The target is an endonuclease/exonuclease/phosphatase family protein from Rikenella; the sequence shown may be one domain of it.

Target sequence: MASITAKCAALLLLCAGTLHHAALAENRPHQLRIMTYNVRGGMDIEGVRNYDHAADVIRQCRPDVCALQELDSMTARNGQTDALQEYARRCGMYGTFARAIEYDGGAYGIGLLSREKPDTVLRIPLPGREERRVLLVAEFPDYVFMATHLSLTEADQLTSIRMIDSVAGLYPHKAVYLAGDMNFTPDSEPCHHLRQTFVPLNDTTQCSWPADNPRDAIDYIWGYVGTGHQYRALEREVVHATSQSDHRPVFCRVRYRP

Starting nanobody, the binder, numbered sequentially along the chain: QVQLQESGGGSVQAGGSLKLSCAASGRSFSLYAVGWFRQAPGQDREFVATIDRRGGTYYADSVKGRFTISRDNAKNTGYLQMNSLKPEDTAVYYCAASPIPPYYSKSDYDYWGQGTQVTVSS

The two are predicted to dock like this:
Amino acid sequence: MASITAKCAALLLLCAGTLHHAALAENRPHQLRIMTYNVRGGMDIEGVRNYDHAADVIRQCRPDVCALQELDSMTARNGQTDALQEYARRCGMYGTFARAIEYDGGAYGIGLLSREKPDTVLRIPLPGREERRVLLVAEFPDYVFMATHLSLTEADQLTSIRMIDSVAGLYPHKAVYLAGDMNFTPDSEPCHHLRQTFVPLNDTTQCSWPADNPRDAIDYIWGYVGTGHQYRALEREVVHATSQSDHRPVFCRVRYRP
Amino acid sequence: QVQLQESGGGSVQAGGSLKLSCAASGRSFSLYAVGWFRQAPGQDREFVATIDRRGGTYYADSVKGRFTISRDNAKNTGYLQMNSLKPEDTAVYYCAASPIPPYYSKSDYDYWGQGTQVTVSS
Repeated sequence: MASITAKCAALLLLCAGTLHHAALAENRPHQLRIMTYNVRGGMDIEGVRNYDHAADVIRQCRPDVCALQELDSMTARNGQTDALQEYARRCGMYGTFARAIEYDGGAYGIGLLSREKPDTVLRIPLPGREERRVLLVAEFPDYVFMATHLSLTEADQLTSIRMIDSVAGLYPHKAVYLAGDMNFTPDSEPCHHLRQTFVPLNDTTQCSWPADNPRDAIDYIWGYVGTGHQYRALEREVVHATSQSDHRPVFCRVRYRP
Repeated sequence: QVQLQESGGGSVQAGGSLKLSCAASGRSFSLYAVGWFRQAPGQDREFVATIDRRGGTYYADSVKGRFTISRDNAKNTGYLQMNSLKPEDTAVYYCAASPIPPYYSKSDYDYWGQGTQVTVSS
């Protein structure tokens, strides 16, 4: 009882100090430029692996965070190159890699470019019978950013969505975003399930794949609403980048209200 | 592990047509992109066409408009329809498969068939 009382008093004093600073931060609108881009291993439509072309697109959009999919890290086929760090250097951003699988002498997975260094990073394996997947969770002072590249298999997508929902619920005091190549379309059952606790922040009527003549919307940006957070998309775009990958990037500028 | 076997090769006169098949066993073909490559004597194996797991198709410039790649996942089979054949299309044609993008060069493919000879006489 005395130990619980002392812990409560210390927690209240720490919360009061944190609440004082957090109250000042929570009184300001939060805006975030969010992007997701499946970069096809750096392979453009002419079959040339490079990191300049997609990096140019990313820089022009000036994202605060950019989820990247289909990254080789130190594979024989990419010449033992850390593709995420090649993008990070070119964009002047912090790079965080999450391995989905070991592949070709290295790793293959997803990454995040961010203006701020994440405070913490979690890498949570996701199911994918055709290709194992990963959820990257990056915590920042004012928000949590989750990135993924979901399985093509509907059953594995549904399992992954339950896991994502559980992880998002761990952060009730922060905005939680999810972005990536979800491999599902807006009228699919997995999309219906995700919409129960997430709101799309991009315009899901605009297609992202294939890049030269898009006919499917499979790349998304989401805001978690399961704990009552509200988001307003101020700008939404499928970026007109037709040759740098087989996907077009998806971009939004979002205002978050505590 | 998927195993691949090509069929449908043979000899044809210039201007003719052939349809190659790629039968898969061991795993569902729907889990893979399907690629076709060809190798003429003394040359490197070159990309011909790919169809990805979502049905997106990509062709080498030398075959665009003449060749059509397709797949029938229910039959675990990929196809390459080759029309308006030319003597320079003479090669061993290989079926390839991989679940891991980008599906362009031979190093992007994990599984290969044994090849089928296509000969186009003038």

The structures and binding outcomes described here were all predicted by computation; none was measured in a laboratory.

### Round 1: positions 31, 53, 100 and 104

The first round changed the starting design by L31→H + R53→I + I100→L + Y104→D. Predicted affinity was far lower, so the starting design remained the running best.

In that design, L31 in the first binding loop (CDR1) lay against target E130. R53, in the second loop (CDR2), formed a salt bridge with target E131 and rested on L152, despite having the like charge of target R133 nearby. In the third loop (CDR3), I100 nestled among target I101, Y103, Y108 and E131, while Y104 covered target G47. The model could not place the variant reliably, so its new contacts are unknown. One likely factor is the loss of R53's positive charge beside E131, but four changes came together and none can be singled out.

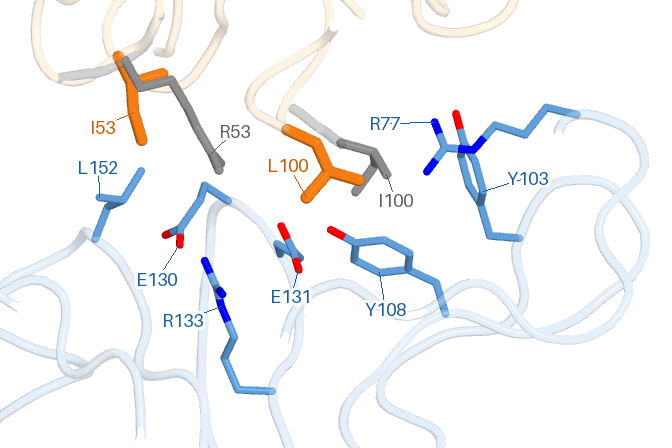
R53→I and I100→L laid onto the earlier design's pose, near target E131, L152, Y103 and Y108, with old side chains gray, new ones orange and target residues blue. Only one of the repeated predictions is pictured each time, with dashes for its possible hydrogen bonds; the discussion ignores those that don't recur across predictions.

### Round 2: positions 53 and 101

The next variant carried R53→Y + P101→T, again on the starting design. It was predicted to bind much more weakly, and the running best did not change.

R53 held the salt bridge to target E131 described above. P101, in CDR3, sat against target E70, and its own backbone hydrogen-bonded to target R77. Once more the model offered no dependable placement, so the fate of these contacts cannot be read. Tyrosine is large enough to fill space but carries no positive charge to pair with E131, which may have contributed. The share owed to P101→T is unknown.

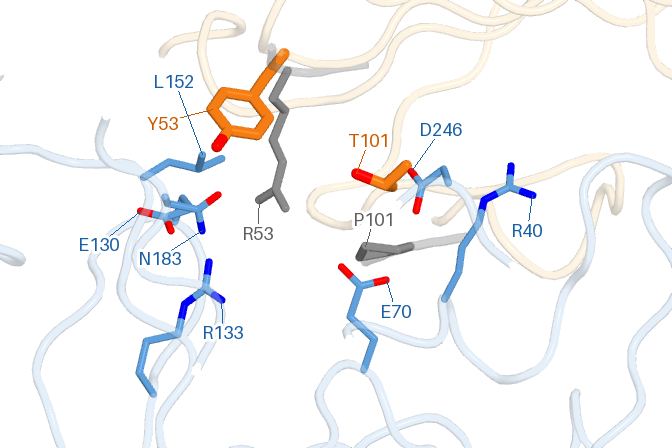
R53→Y and P101→T laid onto the earlier design's pose, near target L152, R133 and E70.

### Round 3: positions 53 and 101

This round tested R53→E + P101→R on the starting design. The modelled interface deteriorated, and the starting design stayed in place.

E53 kept only its contact with target L152; the salt bridge to E131 was gone. R101, by contrast, gained salt bridges to target E70 and D246, though it also came close to the like-charged R40. Nearby, the binder's own Y103 picked up contacts with target R40 and G41, while P102 lost its packing on target R40 and M43. The new attractions at 101 evidently did not make up for the losses. A plausible reason is that E53 put a negative charge where the target already has E131, though the pair was never split.

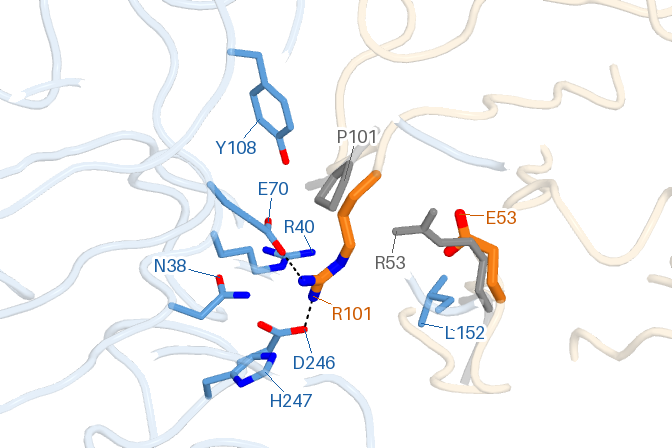
R53→E and P101→R, with target L152, E70, R40 and D246 drawn around them.

### Round 4: positions 99 and 100

Here the starting design received P99→E + I100→P. Predicted affinity was lower, and the variant was set aside.

P99 in CDR3 had only grazed target E130 and E131. As glutamate, it left both and skimmed target Y103 instead, as might be expected of an acid facing two acids. P100 still touched target Y103 and Y108 but no longer reached I101 or E131. The neighboring P102 also lost its backbone hydrogen bond to target R40 and its packing there. Both changes could have contributed.

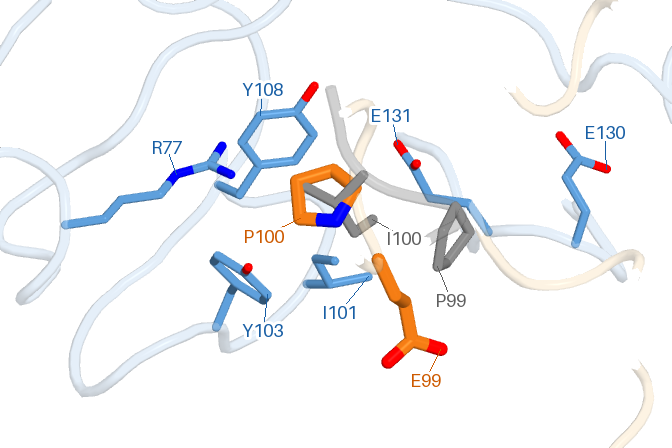
P99→E and I100→P, beside target E130, E131, Y103 and Y108.

### Round 5: position 54

A single change, R54→N, was made to the starting design. It was predicted to diminish binding greatly, so the running best was kept.

R54 in CDR2 had several roles: a salt bridge with target D216, a side-chain hydrogen bond to the backbone of N183, and packing on W209 and I218. No trustworthy placement came back for the variant. Because nothing else was altered, the predicted loss belongs to this position. Asparagine is shorter and uncharged, so it probably could not replace the arginine's pairing with D216.

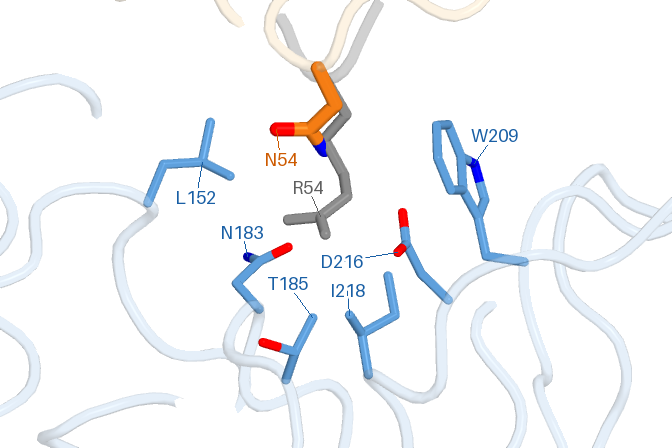
R54→N laid onto the earlier design's pose, near target D216, N183, W209 and I218.

### Round 6: positions 99 and 104

P99→I + Y104→W went onto the starting design. The variant was predicted to bind more tightly and became the running best, with both changes carried forward.

I99 grazed target E130 and E131 just as the proline had. The visible difference was at 104: tyrosine had covered only target G47, whereas tryptophan spread over M43, I45, E46 and G47. The larger aromatic surface may explain the gain, although the contribution of I99 was not tested separately.

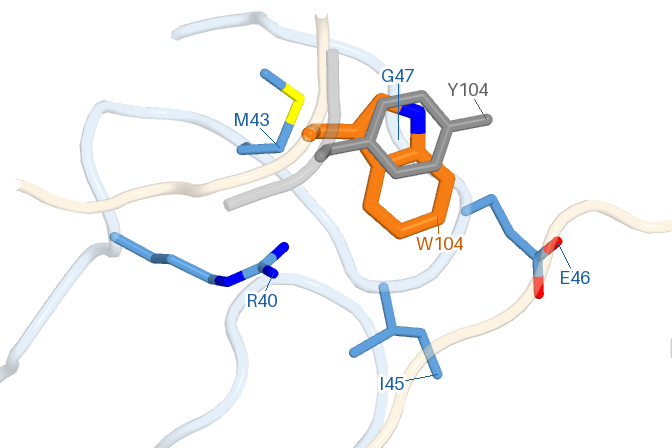
Y104→W, against target M43, I45, E46 and G47.

### Round 7: positions 98, 100, 103 and 105

Four CDR3 changes were added to the running best: S98→A + I100→V + Y103→G + S105→G. Predicted affinity was higher, and all four were kept.

The contacts alone don't account for this. V100 stayed on target Y103 and Y108 but gave up I101, E131 and a backbone hydrogen bond to R77. A98 lost a passing touch on target Y103, G103 now brushed target R40, M43, G47 and R77, and position 105 had no steady contact before or after. Elsewhere, R54 gained a hydrogen bond to target N183 and I99 settled on target Y103, while P102 and W104 each lost some packing. Which of the four changes mattered remains open.

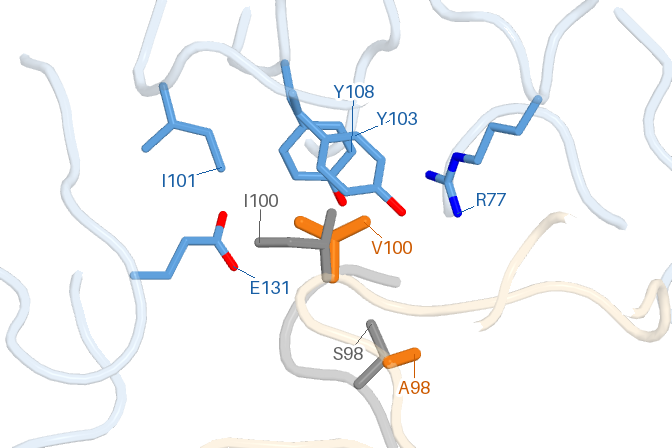
S98→A and I100→V, near target Y103, Y108, I101 and R77.

### Round 8: positions 31, 102, 104 and 110

The running best was given L31→P + P102→A + W104→M + D110→R. This brought a large predicted loss, and none of the four was retained.

P31 still lay against target E130, and A102 kept the backbone hydrogen bond to target R40. The clearer differences were at the other two positions. W104 had packed on target R40, E46 and G47 and hydrogen-bonded to the backbone of E46; M104 only skimmed that area. D110, near the end of CDR3, had hydrogen-bonded to target Y103, and R110 merely rested on it. Methionine's side chain cannot donate a hydrogen bond as tryptophan's can, which may be part of the answer, but the four effects cannot be separated.

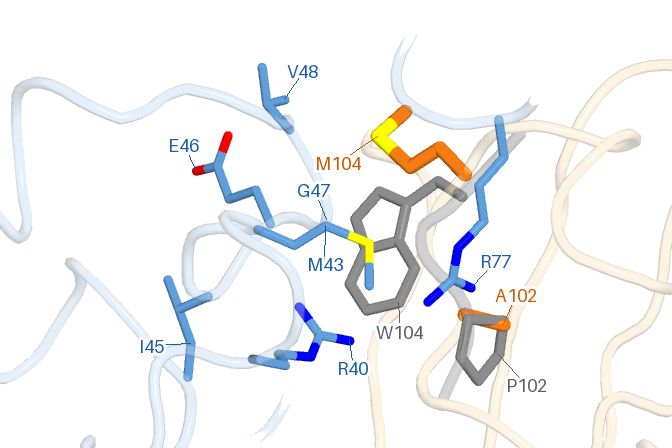
P102→A and W104→M, around target R40, E46, G47 and V48.

### Round 9: position 104

One change, W104→R, was made to the running best. The modelled interface improved, and R104 was carried forward.

R104 kept the side-chain hydrogen bond to the backbone of target E46 and the packing on E46 and G47, but no longer lay on target R40. As the only change, it accounts for the predicted gain. The likely reason is charge: arginine is positive, which suits a place beside the acidic E46.

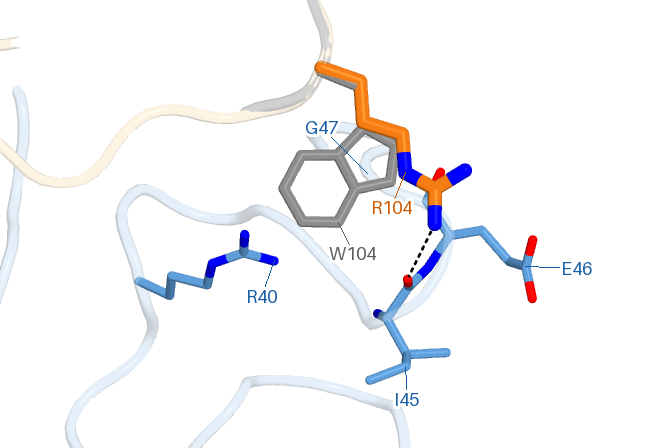
W104→R, beside target E46, G47 and R40.

### Round 10: position 54

R54→E was tried alone on the running best. It was predicted to bind more weakly, and R54 stayed.

The arginine had been bonded to target D216 and N183 and packed on L152, W209 and I218. E54 kept only L152 and W209. Reversing the charge probably turned attraction to D216 into repulsion, which agrees with the predicted loss seen earlier when asparagine removed the charge.

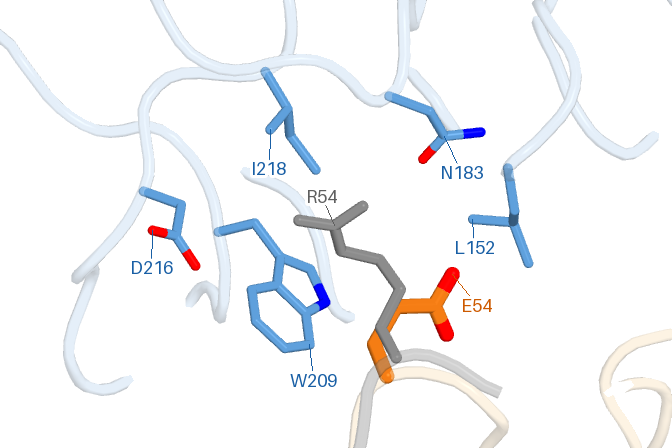
R54→E, near target D216, N183, L152 and W209.

### Round 11: positions 52 and 104

The running best next took D52→N + R104→W. Predicted affinity fell, and both original residues were kept.

D52 in CDR2 sat uncomfortably near target D246, a like charge. N52 removed that clash and grazed target W209 instead. W104 reproduced the arginine's listed contacts with target E46 and G47, so contacts alone do not show the cause. The loss of positive charge beside E46 would fit, in line with the single change at 104, but D52→N may also have played a part.

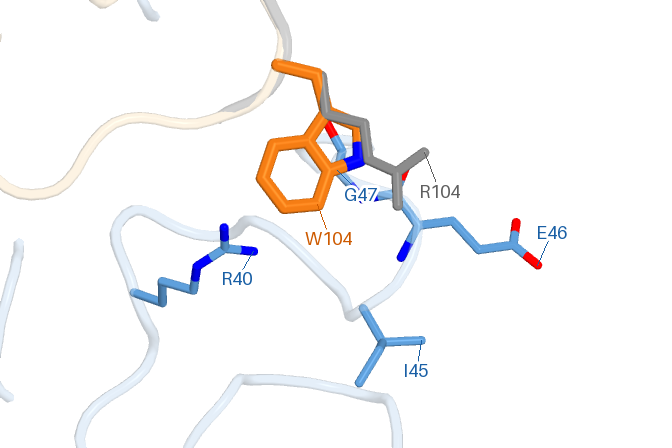
R104→W, with target E46, G47, I45 and R40.

### Round 12: position 110

D110→L was introduced alone into the running best. This was predicted to diminish binding, so D110 remained.

The aspartate had hydrogen-bonded to target Y103 and rested against it; the leucine only grazed it. Leucine's side chain is nonpolar and cannot form that hydrogen bond, which is the probable reason for the loss.

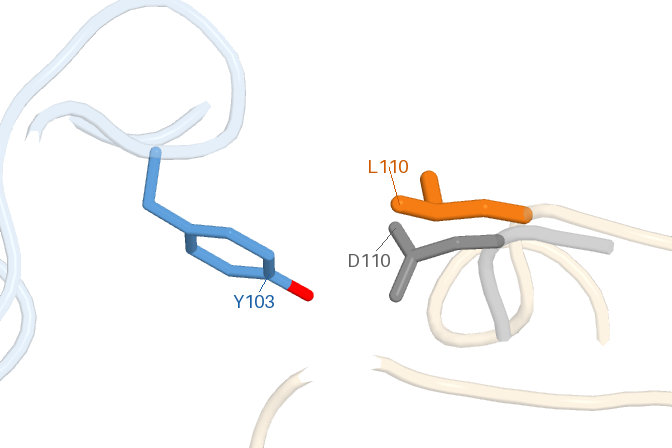
D110→L, facing target Y103.

### Round 13: positions 29 and 31

Two CDR1 changes, F29→I + L31→D, were added to the running best. The result was a predicted gain, and both were carried forward.

Position 29 had no steady target contact before or after. At 31, the leucine had only lain against target E130; aspartate kept that contact and added a salt bridge to target R129. This new attraction between opposite charges probably helped, though F29→I was not tested apart from it. R104 lost its packing on target G47 along the way.

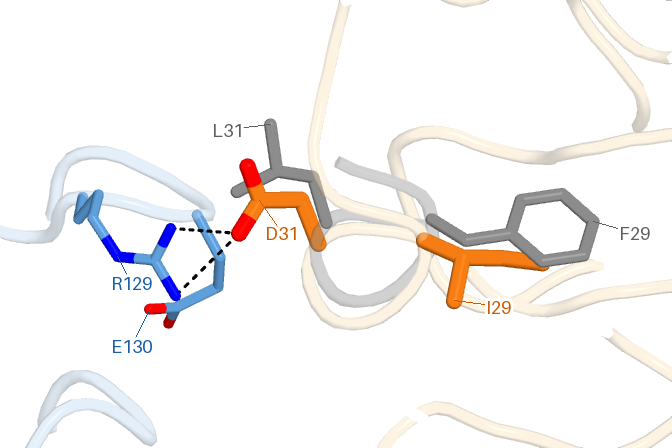
F29→I and L31→D, near target R129 and E130.

### Round 14: positions 53 and 102

R53→S + P102→N was applied to the running best. Predicted binding was far weaker, and the design was left as it stood.

R53 had still been paired with target E131 and packed on E130 and L152, whereas P102 only brushed target R40, M43 and R77. The variant could not be placed with confidence. Serine is small and uncharged, so losing the pairing with E131 is a reasonable suspect, with P102→N not ruled out.

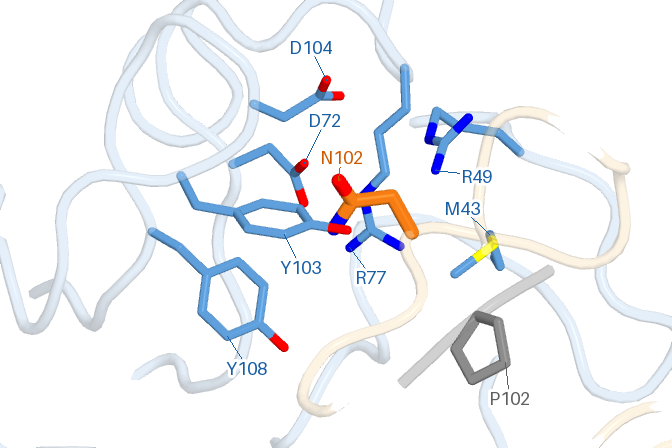
P102→N laid onto the earlier design's pose, near target M43, R77 and Y103.

### The best design and what this target wants

The overall best was the design from round 13, predicted to bind far more tightly than the start. It carries F29→I, L31→D, S98→A, P99→I, I100→V, Y103→G, Y104→R and S105→G.

Final design: QVQLQESGGGSVQAGGSLKLSCAASGRSISDYAVGWFRQAPGQDREFVATIDRRGGTYYADSVKGRFTISRDNAKNTGYLQMNSLKPEDTAVYYCAAAIVPPGRGKSDYDYWGQGTQVTVSS

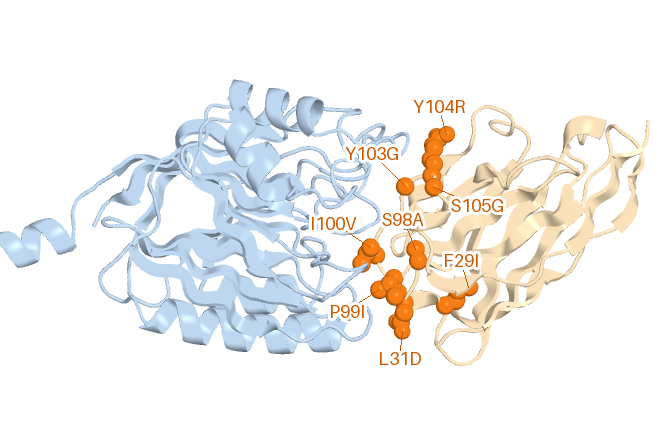
The whole final complex, with the target pale blue, the binder pale orange and the side chains that differ from the start shown as orange spheres.

The predictions favor a binder that matches charge to this target's mixed surface.

The firmest lesson is at 54. Arginine there reaches target D216, N183, W209 and I218, and both single replacements, neutral and acidic, were predicted to lose. Arginine at 53, facing target E131, also looks worth keeping: isoleucine, tyrosine, glutamate and serine all appeared in losing variants, but always with other changes.

At 104, beside target E46, a positive side chain is favored. Arginine beat tryptophan when tested alone; tryptophan had arrived in a winning pair, while aspartate and methionine came in losing groups. At 110, a side chain able to hydrogen-bond to target Y103 is favored, and greasy leucine is best avoided.

At 31, aspartate can pair with target R129, though its gain was shared with F29→I. Acids need such a partner: glutamate at 53 or 99, near target E130 and E131, came with predicted losses.

Around 99 and 100, compact nonpolar residues facing target Y103 and Y108 appeared in the winning designs, with no single change isolated. Prolines 101 and 102 are safest left alone, since every variant altering them lost, though never by itself.